A nanobody against Prasinovirus adenosylmethionine decarboxylase

The starting design is a 118-residue nanobody modelled against adenosylmethionine decarboxylase from an unclassified Prasinovirus, possibly a single domain of the enzyme. All structures and outcomes here come from computation, not measurement.

Target: MKHLIGLLEDCEIKTIQELDERMTRVAKFCEFTVVSQAFHQFEPFGATGVLVLAESHFSAHTYPEHRKVYLDVFCCSADFDPKKCAKIIEIIFGGKLEWQVVIR

Starting nanobody: QVQLVESGGGLVQAGGSLRLSCAASGSDLVFFAAGWYRQAPGKERELVAAIGARGGKTYYADSVKGRFTISRDNAKNTVYLQMNSLKPEDTAVYYCAAHPRDTPYLYWGQGTQVTVSS

Co-folded model of the target and the binder:
Amino acid sequence: MKHLIGLLEDCEIKTIQELDERMTRVAKFCEFTVVSQAFHQFEPFGATGVLVLAESHFSAHTYPEHRKVYLDVFCCSADFDPKKCAKIIEIIFGGKLEWQVVIR
Amino acid sequence: QVQLVESGGGLVQAGGSLRLSCAASGSDLVFFAAGWYRQAPGKERELVAAIGARGGKTYYADSVKGRFTISRDNAKNTVYLQMNSLKPEDTAVYYCAAHPRDTPYLYWGQGTQVTVSS
Repeated sequence: MKHLIGLLEDCEIKTIQELDERMTRVAKFCEFTVVSQAFHQFEPFGATGVLVLAESHFSAHTYPEHRKVYLDVFCCSADFDPKKCAKIIEIIFGGKLEWQVVIR
Repeated sequence: QVQLVESGGGLVQAGGSLRLSCAASGSDLVFFAAGWYRQAPGKERELVAAIGARGGKTYYADSVKGRFTISRDNAKNTVYLQMNSLKPEDTAVYYCAAHPRDTPYLYWGQGTQVTVSS
């Protein structure tokens, strides 16, 4: 099982709405099936969220005051391509993603 | 309503070139992101190229890197795939897909056939 772990630099996301839109677009483009979700809004800004996937999960936690997003994608599908997913994350979120894959 | 229409497919000899176009309609069609997928007979659909908002970041599958170029013309609401040095392995139906700016929904075109003969 491949687990993509990443840190987006130079990416400012302040609200649940911004985070949800970005994560959902990544999921659609990567052809992940989203089955449910949960998000929390921090004050004065910042958000954390998870998309529950048919094959596992996609989570993100934003620190807009430092222009960073911490994220991970765990997907059990044999077709999961972490390099493709990382590039799609950069395309949709913006910024520069530092990432690695952990085999689990 | 967003409507995606692909064009530019056809039959081409190996080593040749084709340019695919994906035109989008509607007043909201500043693409947030767009891509080209392909599906060969008996194979799963794969993403071959993608482009972000305003033509910033791009992605290419390893199999097409250096040969294919994705681009966009925001004034025409059109996304292009320039395919050079075509190989028989590139034979597939090519689909345009795009997120419009105002929704995370991914719209798909109907597909255009590309056939590369040896």

Residues are numbered sequentially along each chain, not by an antibody scheme. The nanobody sits across a mostly helical surface. Its CDR3 lies against the target's Thr24, Arg25, Lys28 and Phe29, while CDR2 reaches the stretch from Lys84 to Gly95. Framework residues Arg45 and Asp62 form salt bridges with the target's Glu31 and Lys83.

Every mutation is in the nanobody. Each mutant is made from and compared with the reference, the best design so far, which is initially the starting design.

1. What happens with A50Y and P104Q together? Prediction: The modelled interface deteriorates sharply. In the reference, CDR2's Ala50 rests on the target's Phe29 and CDR3's Pro104 on its Thr24. The mutant cannot be placed reliably. Tyrosine may be too bulky here, but the two effects cannot be separated.

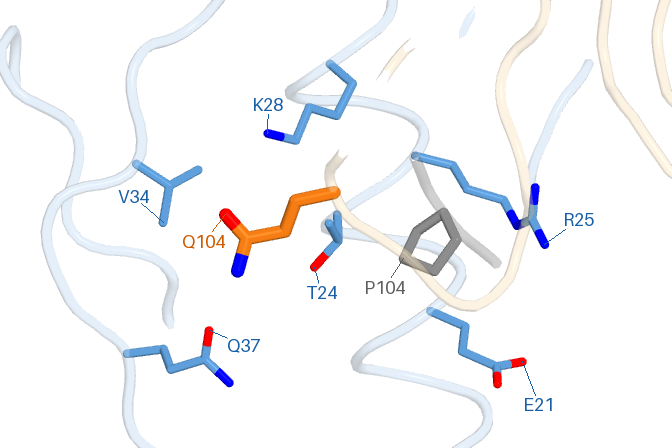
P104Q overlaid on the reference pose near target Glu21, Thr24, Arg25 and Lys28, with the old side chain gray, the new one orange and target residues blue. The close-ups each come from a single predicted structure, whose polar contacts are dashed; some don't hold up in repeat predictions, and the text doesn't count them.

2. How does D102G in CDR3 fare? Prediction: It is expected to reduce affinity greatly. Asp102 only grazes the target's Arg25, and glycine grazes Arg25 and Glu21. However, neighboring Arg101 loses its backbone hydrogen bond to Arg25, suggesting that flexible glycine unsettles the loop.

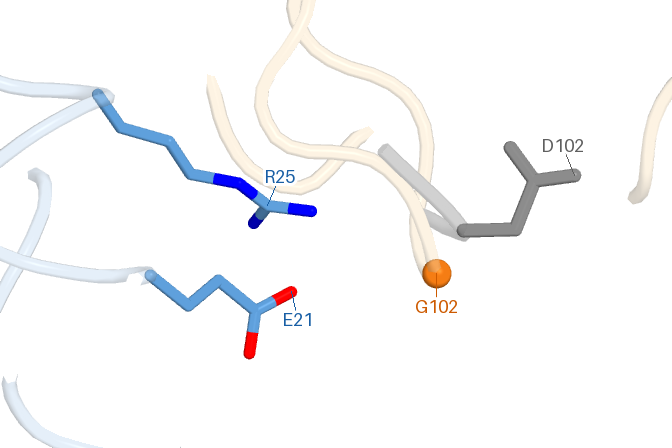
D102G with target Glu21 and Arg25.

3. What does G35R in CDR1 do? Prediction: The mutant scores far below the reference. Gly35 lies just within reach of the target's Phe29, and with arginine no dependable binding arrangement emerges. A long, charged side chain probably fits poorly beside that ring.

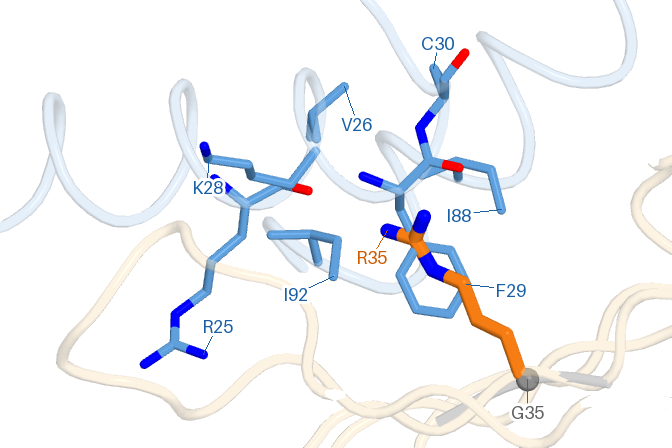
G35R overlaid on the reference pose near target Arg25, Phe29, Ile88 and Ile92.

4. What is the effect of Y59W in CDR2? Prediction: Predicted affinity decreases steeply. Tyrosine and tryptophan both lie against the target's Lys84 and Lys87, so the contacts do not explain the loss.

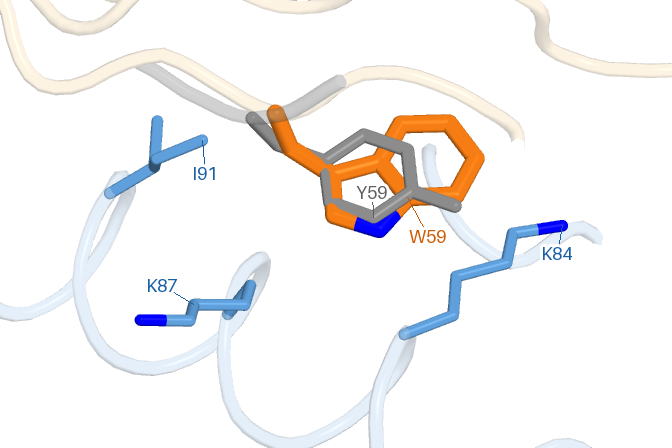
Y59W with target Lys84, Lys87 and Ile91.

5. What about H99F with T103S, both in CDR3? Prediction: The modelled interface improves, and this mutant becomes the reference. Phe99 gives up histidine's hydrogen bond to the backbone of the target's Arg25, but keeps contact with Arg25, Lys28 and Phe29 and adds Ile92. Ser103 retains threonine's backbone hydrogen bond to Arg25, while Ala50 loses its packing against Phe29. A nonpolar ring plausibly suits this site, though neither mutation is tested alone.

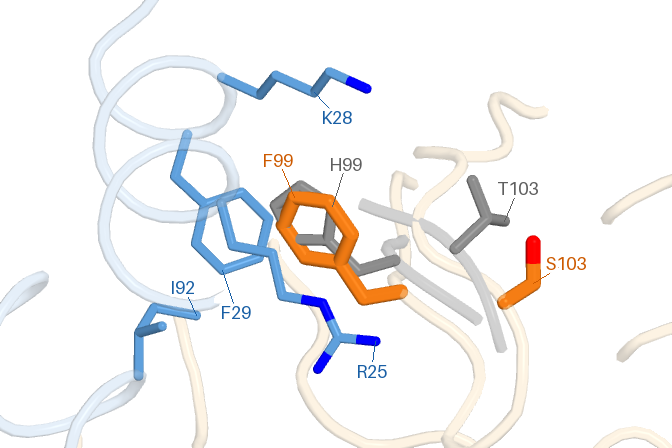
H99F and T103S with target Arg25, Lys28, Phe29 and Ile92.

6. How does A50P compare? Prediction: It is predicted to be very harmful. Ala50 now only brushes the target's Ile91, whereas proline presses against Ile91 and Phe29. Tyr59 gains contact with the target's Lys83 and a hydrogen bond to Asp81, but Lys57 loses its packing against Glu90, Ile91 and Gly94. Rigid proline may shift how CDR2 sits.

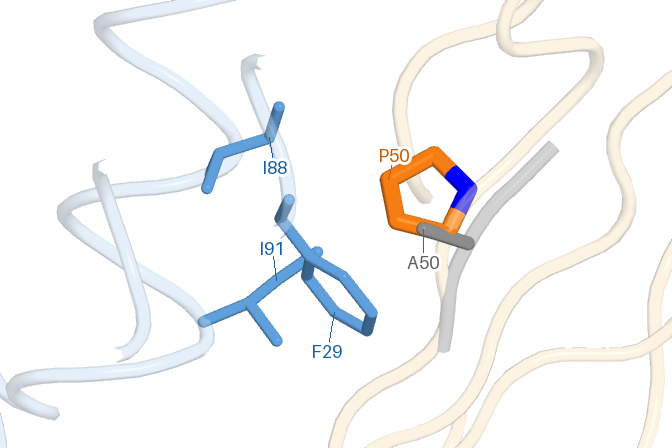
A50P with target Phe29, Ile88 and Ile91.

7. What follows from A33P in CDR1 and G52S in CDR2? Prediction: The pair scores well below the reference. Position 33 trades the target's Phe29 for Ile92, which the nanobody's Phe32 lets go of. Ser52 sits more closely against the target's Ile91 than glycine does. The CDR1 rearrangement may be costly, but either mutation could be responsible.

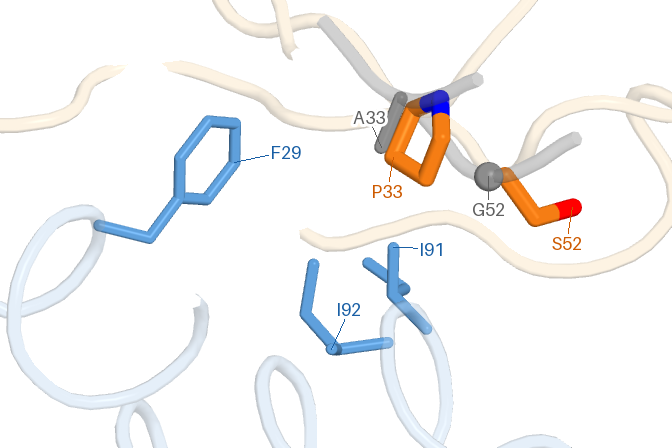
A33P and G52S with target Phe29, Ile91 and Ile92.

8. What does A34V in CDR1 bring? Prediction: A large decrease in predicted affinity. Both side chains make only glancing contact with the target's Phe29, and Tyr59 gains contact with its Ile88. Nothing in these contacts accounts for the drop.

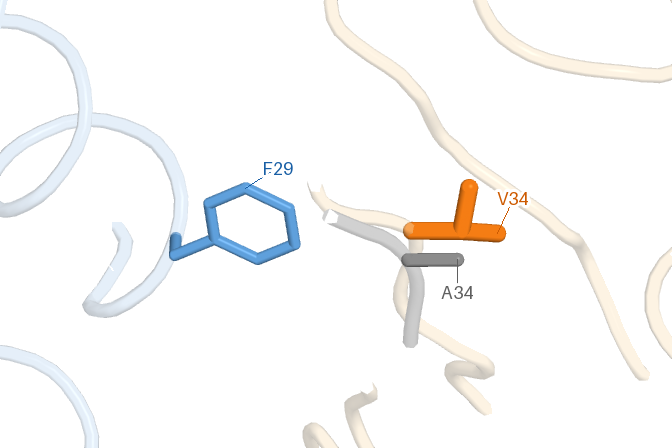
A34V with target Phe29.

9. How does F99Y fare? Prediction: It is expected to reduce affinity. Tyrosine keeps the target's Arg25, Lys28 and Phe29 but loses Ile92. The added hydroxyl may keep the ring from settling against that nonpolar side chain.

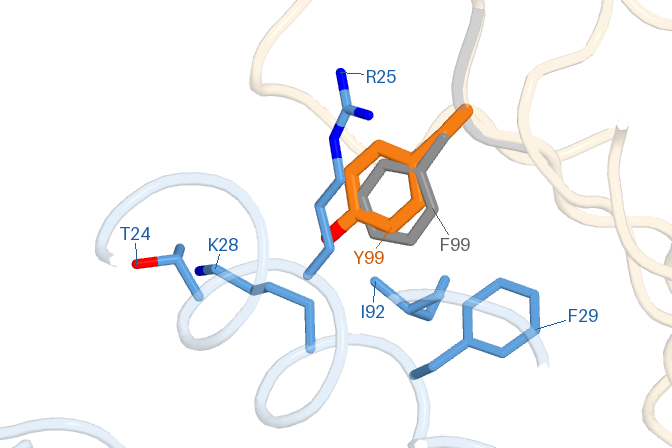
F99Y with target Thr24, Arg25, Lys28, Phe29 and Ile92.

10. And F99E? Prediction: The modelled interface deteriorates severely. With the ring gone, the nanobody has no reliable placement. Although the target's Arg25 and Lys28 are positive, this spot probably needs nonpolar surface against their long stems and against Phe29 and Ile92.

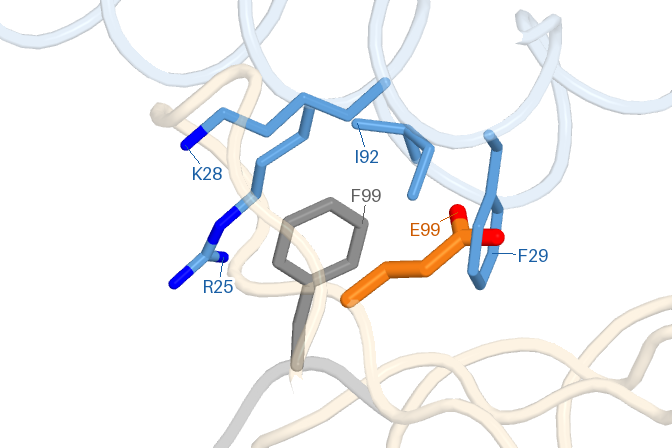
F99E overlaid on the reference pose near target Arg25, Lys28, Phe29 and Ile92.

11. What happens when Y59Q joins S103E? Prediction: The combination is predicted to be highly harmful. It removes the ring lying against the target's Lys84 and Lys87 and adds a charge where Ser103 makes its backbone hydrogen bond to Arg25. The resulting complex is too uncertain to show which matters more.

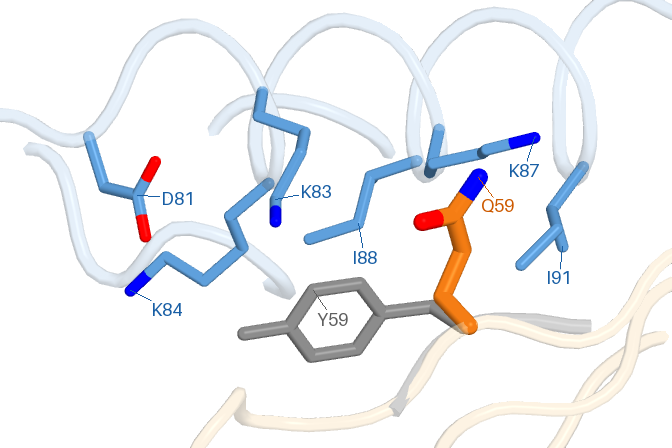
Y59Q overlaid on the reference pose near target Lys83, Lys84, Lys87 and Ile88.

12. What is the effect of F99L? Prediction: Predicted affinity decreases. Leucine keeps the target's Arg25 but loses Lys28, Phe29 and Ile92, and the nanobody's Ala33 also loses Phe29. Being nonpolar seems insufficient without the reach of a flat ring.

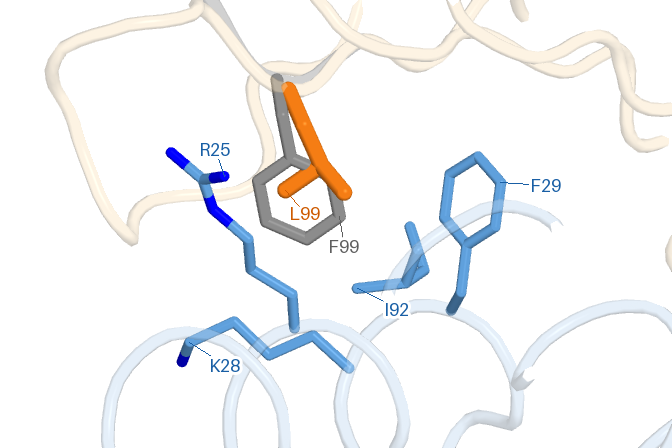
F99L with target Arg25, Lys28, Phe29 and Ile92.

13. How do A34E and P104Q fare together? Prediction: This mutant scores below the reference. Glu34, like alanine, scarcely meets the target's Phe29. Pro104 now only skims the target's Arg25 and Lys28, whereas glutamine settles against Glu21 and Thr24. Meanwhile Phe99 loses Ile92, which may outweigh that gain, though neither mutation can be singled out.

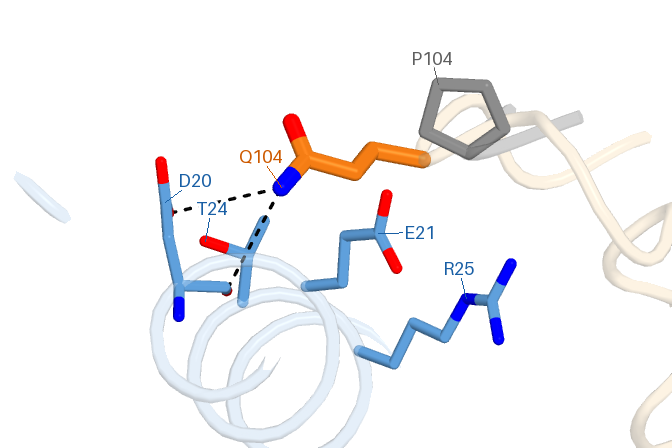
P104Q with target Asp20, Glu21, Thr24 and Arg25.

14. What about G52R with R101F in CDR3? Prediction: The pair is expected to reduce affinity drastically. In the reference, Gly52 lightly contacts the target's Ile91, and Arg101 its Arg25. The mutant yields no trustworthy pose, so crowding at position 52 and a disturbed CDR3 both remain possible causes.

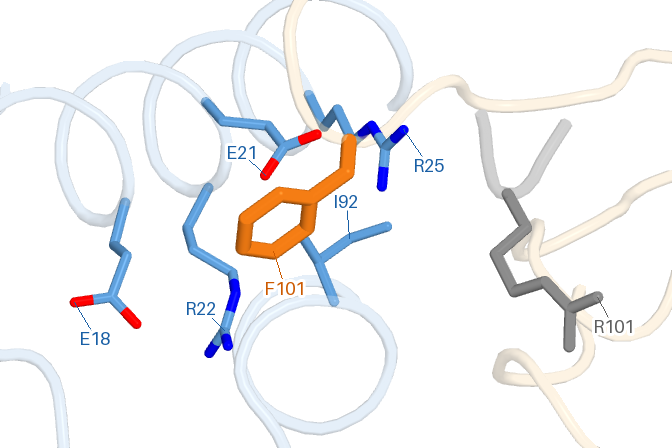
R101F overlaid on the reference pose near target Glu18, Glu21, Arg22 and Arg25.

15. What does P104T do? Prediction: It is predicted to be helpful, and the mutant becomes the reference. Where proline only skims the target's Arg25 and Lys28, threonine nestles against Glu21, Thr24 and Arg25 and makes a backbone hydrogen bond to Lys28. Removing proline's ring may let the loop settle closer, with a small polar side chain suiting this polar helix face.

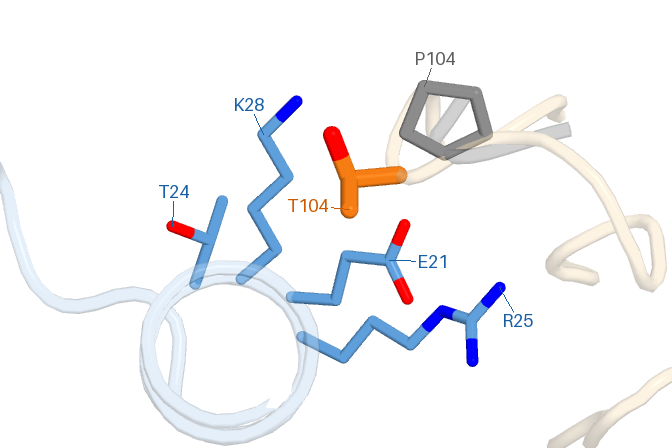
P104T with target Glu21, Thr24, Arg25 and Lys28.

16. How do F32D in CDR1 and K57S in CDR2 compare? Prediction: Predicted affinity is about unchanged, and the reference stays. Asp32 keeps contact with the target's Arg25 and adds a salt bridge to it, but loses Ile92. Ser57 keeps Ile91, giving up the target's Glu90 and Gly94 and a hydrogen bond to the Gly95 backbone. In CDR3, Arg101 loses its hydrogen bond to Arg25, Thr104 loses its packing there, and Asp102 nears the target's like-charged Glu21. The salt bridge may offset these losses.

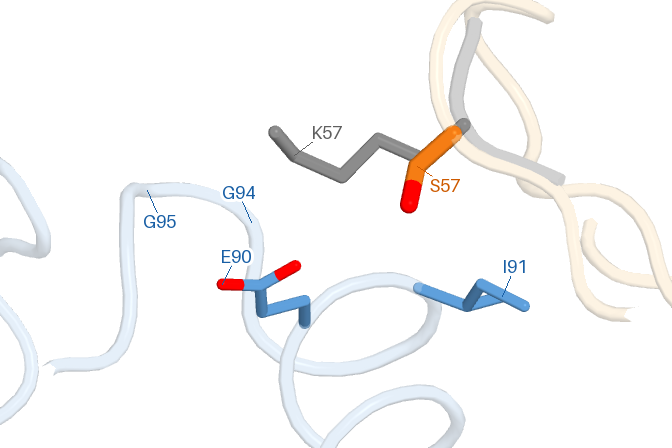
K57S with target Glu90, Ile91, Gly94 and Gly95.

17. And F32D alone? Prediction: It is predicted to be harmless but no improvement, so it is not kept. A salt bridge to the target's Arg25 replaces the ring's contacts with Arg25 and Ile92, while Arg101 and Thr104 again lose their hold on Arg25. The trade seems even, and the similar result with K57S suggests that Lys57 adds little, at least alongside Asp32.

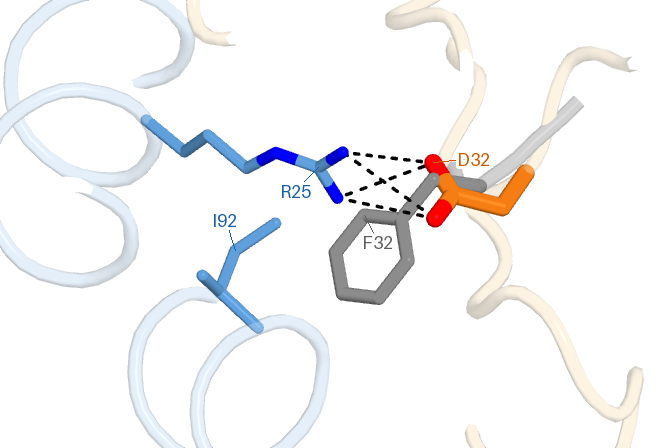
F32D with target Arg25 and Ile92.

The best design is mutant 15, which carries H99F, T103S and P104T. It scores far above the starting design, and its interface is predicted with confidence.

Final nanobody: QVQLVESGGGLVQAGGSLRLSCAASGSDLVFFAAGWYRQAPGKERELVAAIGARGGKTYYADSVKGRFTISRDNAKNTVYLQMNSLKPEDTAVYYCAAFPRDSTYLYWGQGTQVTVSS

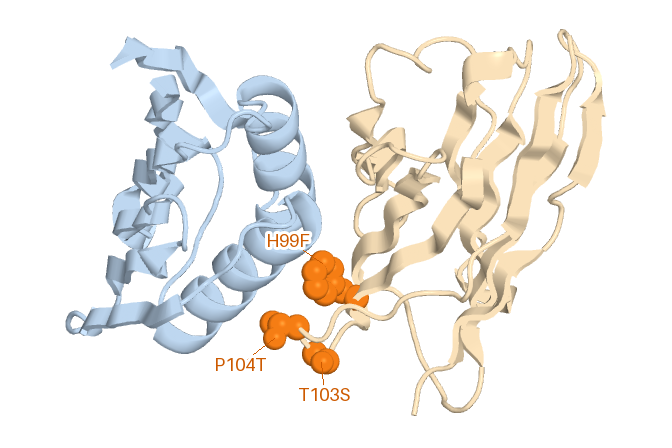
The final complex, with the target pale blue, the nanobody pale orange and side chains that differ from the start as orange spheres.

What does this target want from a binder? The predictions favor a CDR3 that closely follows the target helix from Glu21 to Phe29. Phenylalanine at nanobody position 99 spans the target's Arg25, Lys28, Phe29 and Ile92, and does better than tyrosine, leucine or glutamate. Small, polar threonine is favored at 104. Nanobody residues 100, 101 and 103 make backbone hydrogen bonds to Arg25, and Asp102 may support that arrangement.

Elsewhere in the nanobody, tyrosine is preferred to tryptophan at 59, against the target's Lys84 and Lys87, while position 32 accepts phenylalanine or aspartate. The Arg45 and Asp62 salt bridges persist, though their value is untested. The predictions argue against glycine at 102 and against enlarging the small residues at 34, 35 and 50. The same may hold for 33 and 52, which are changed only alongside other mutations.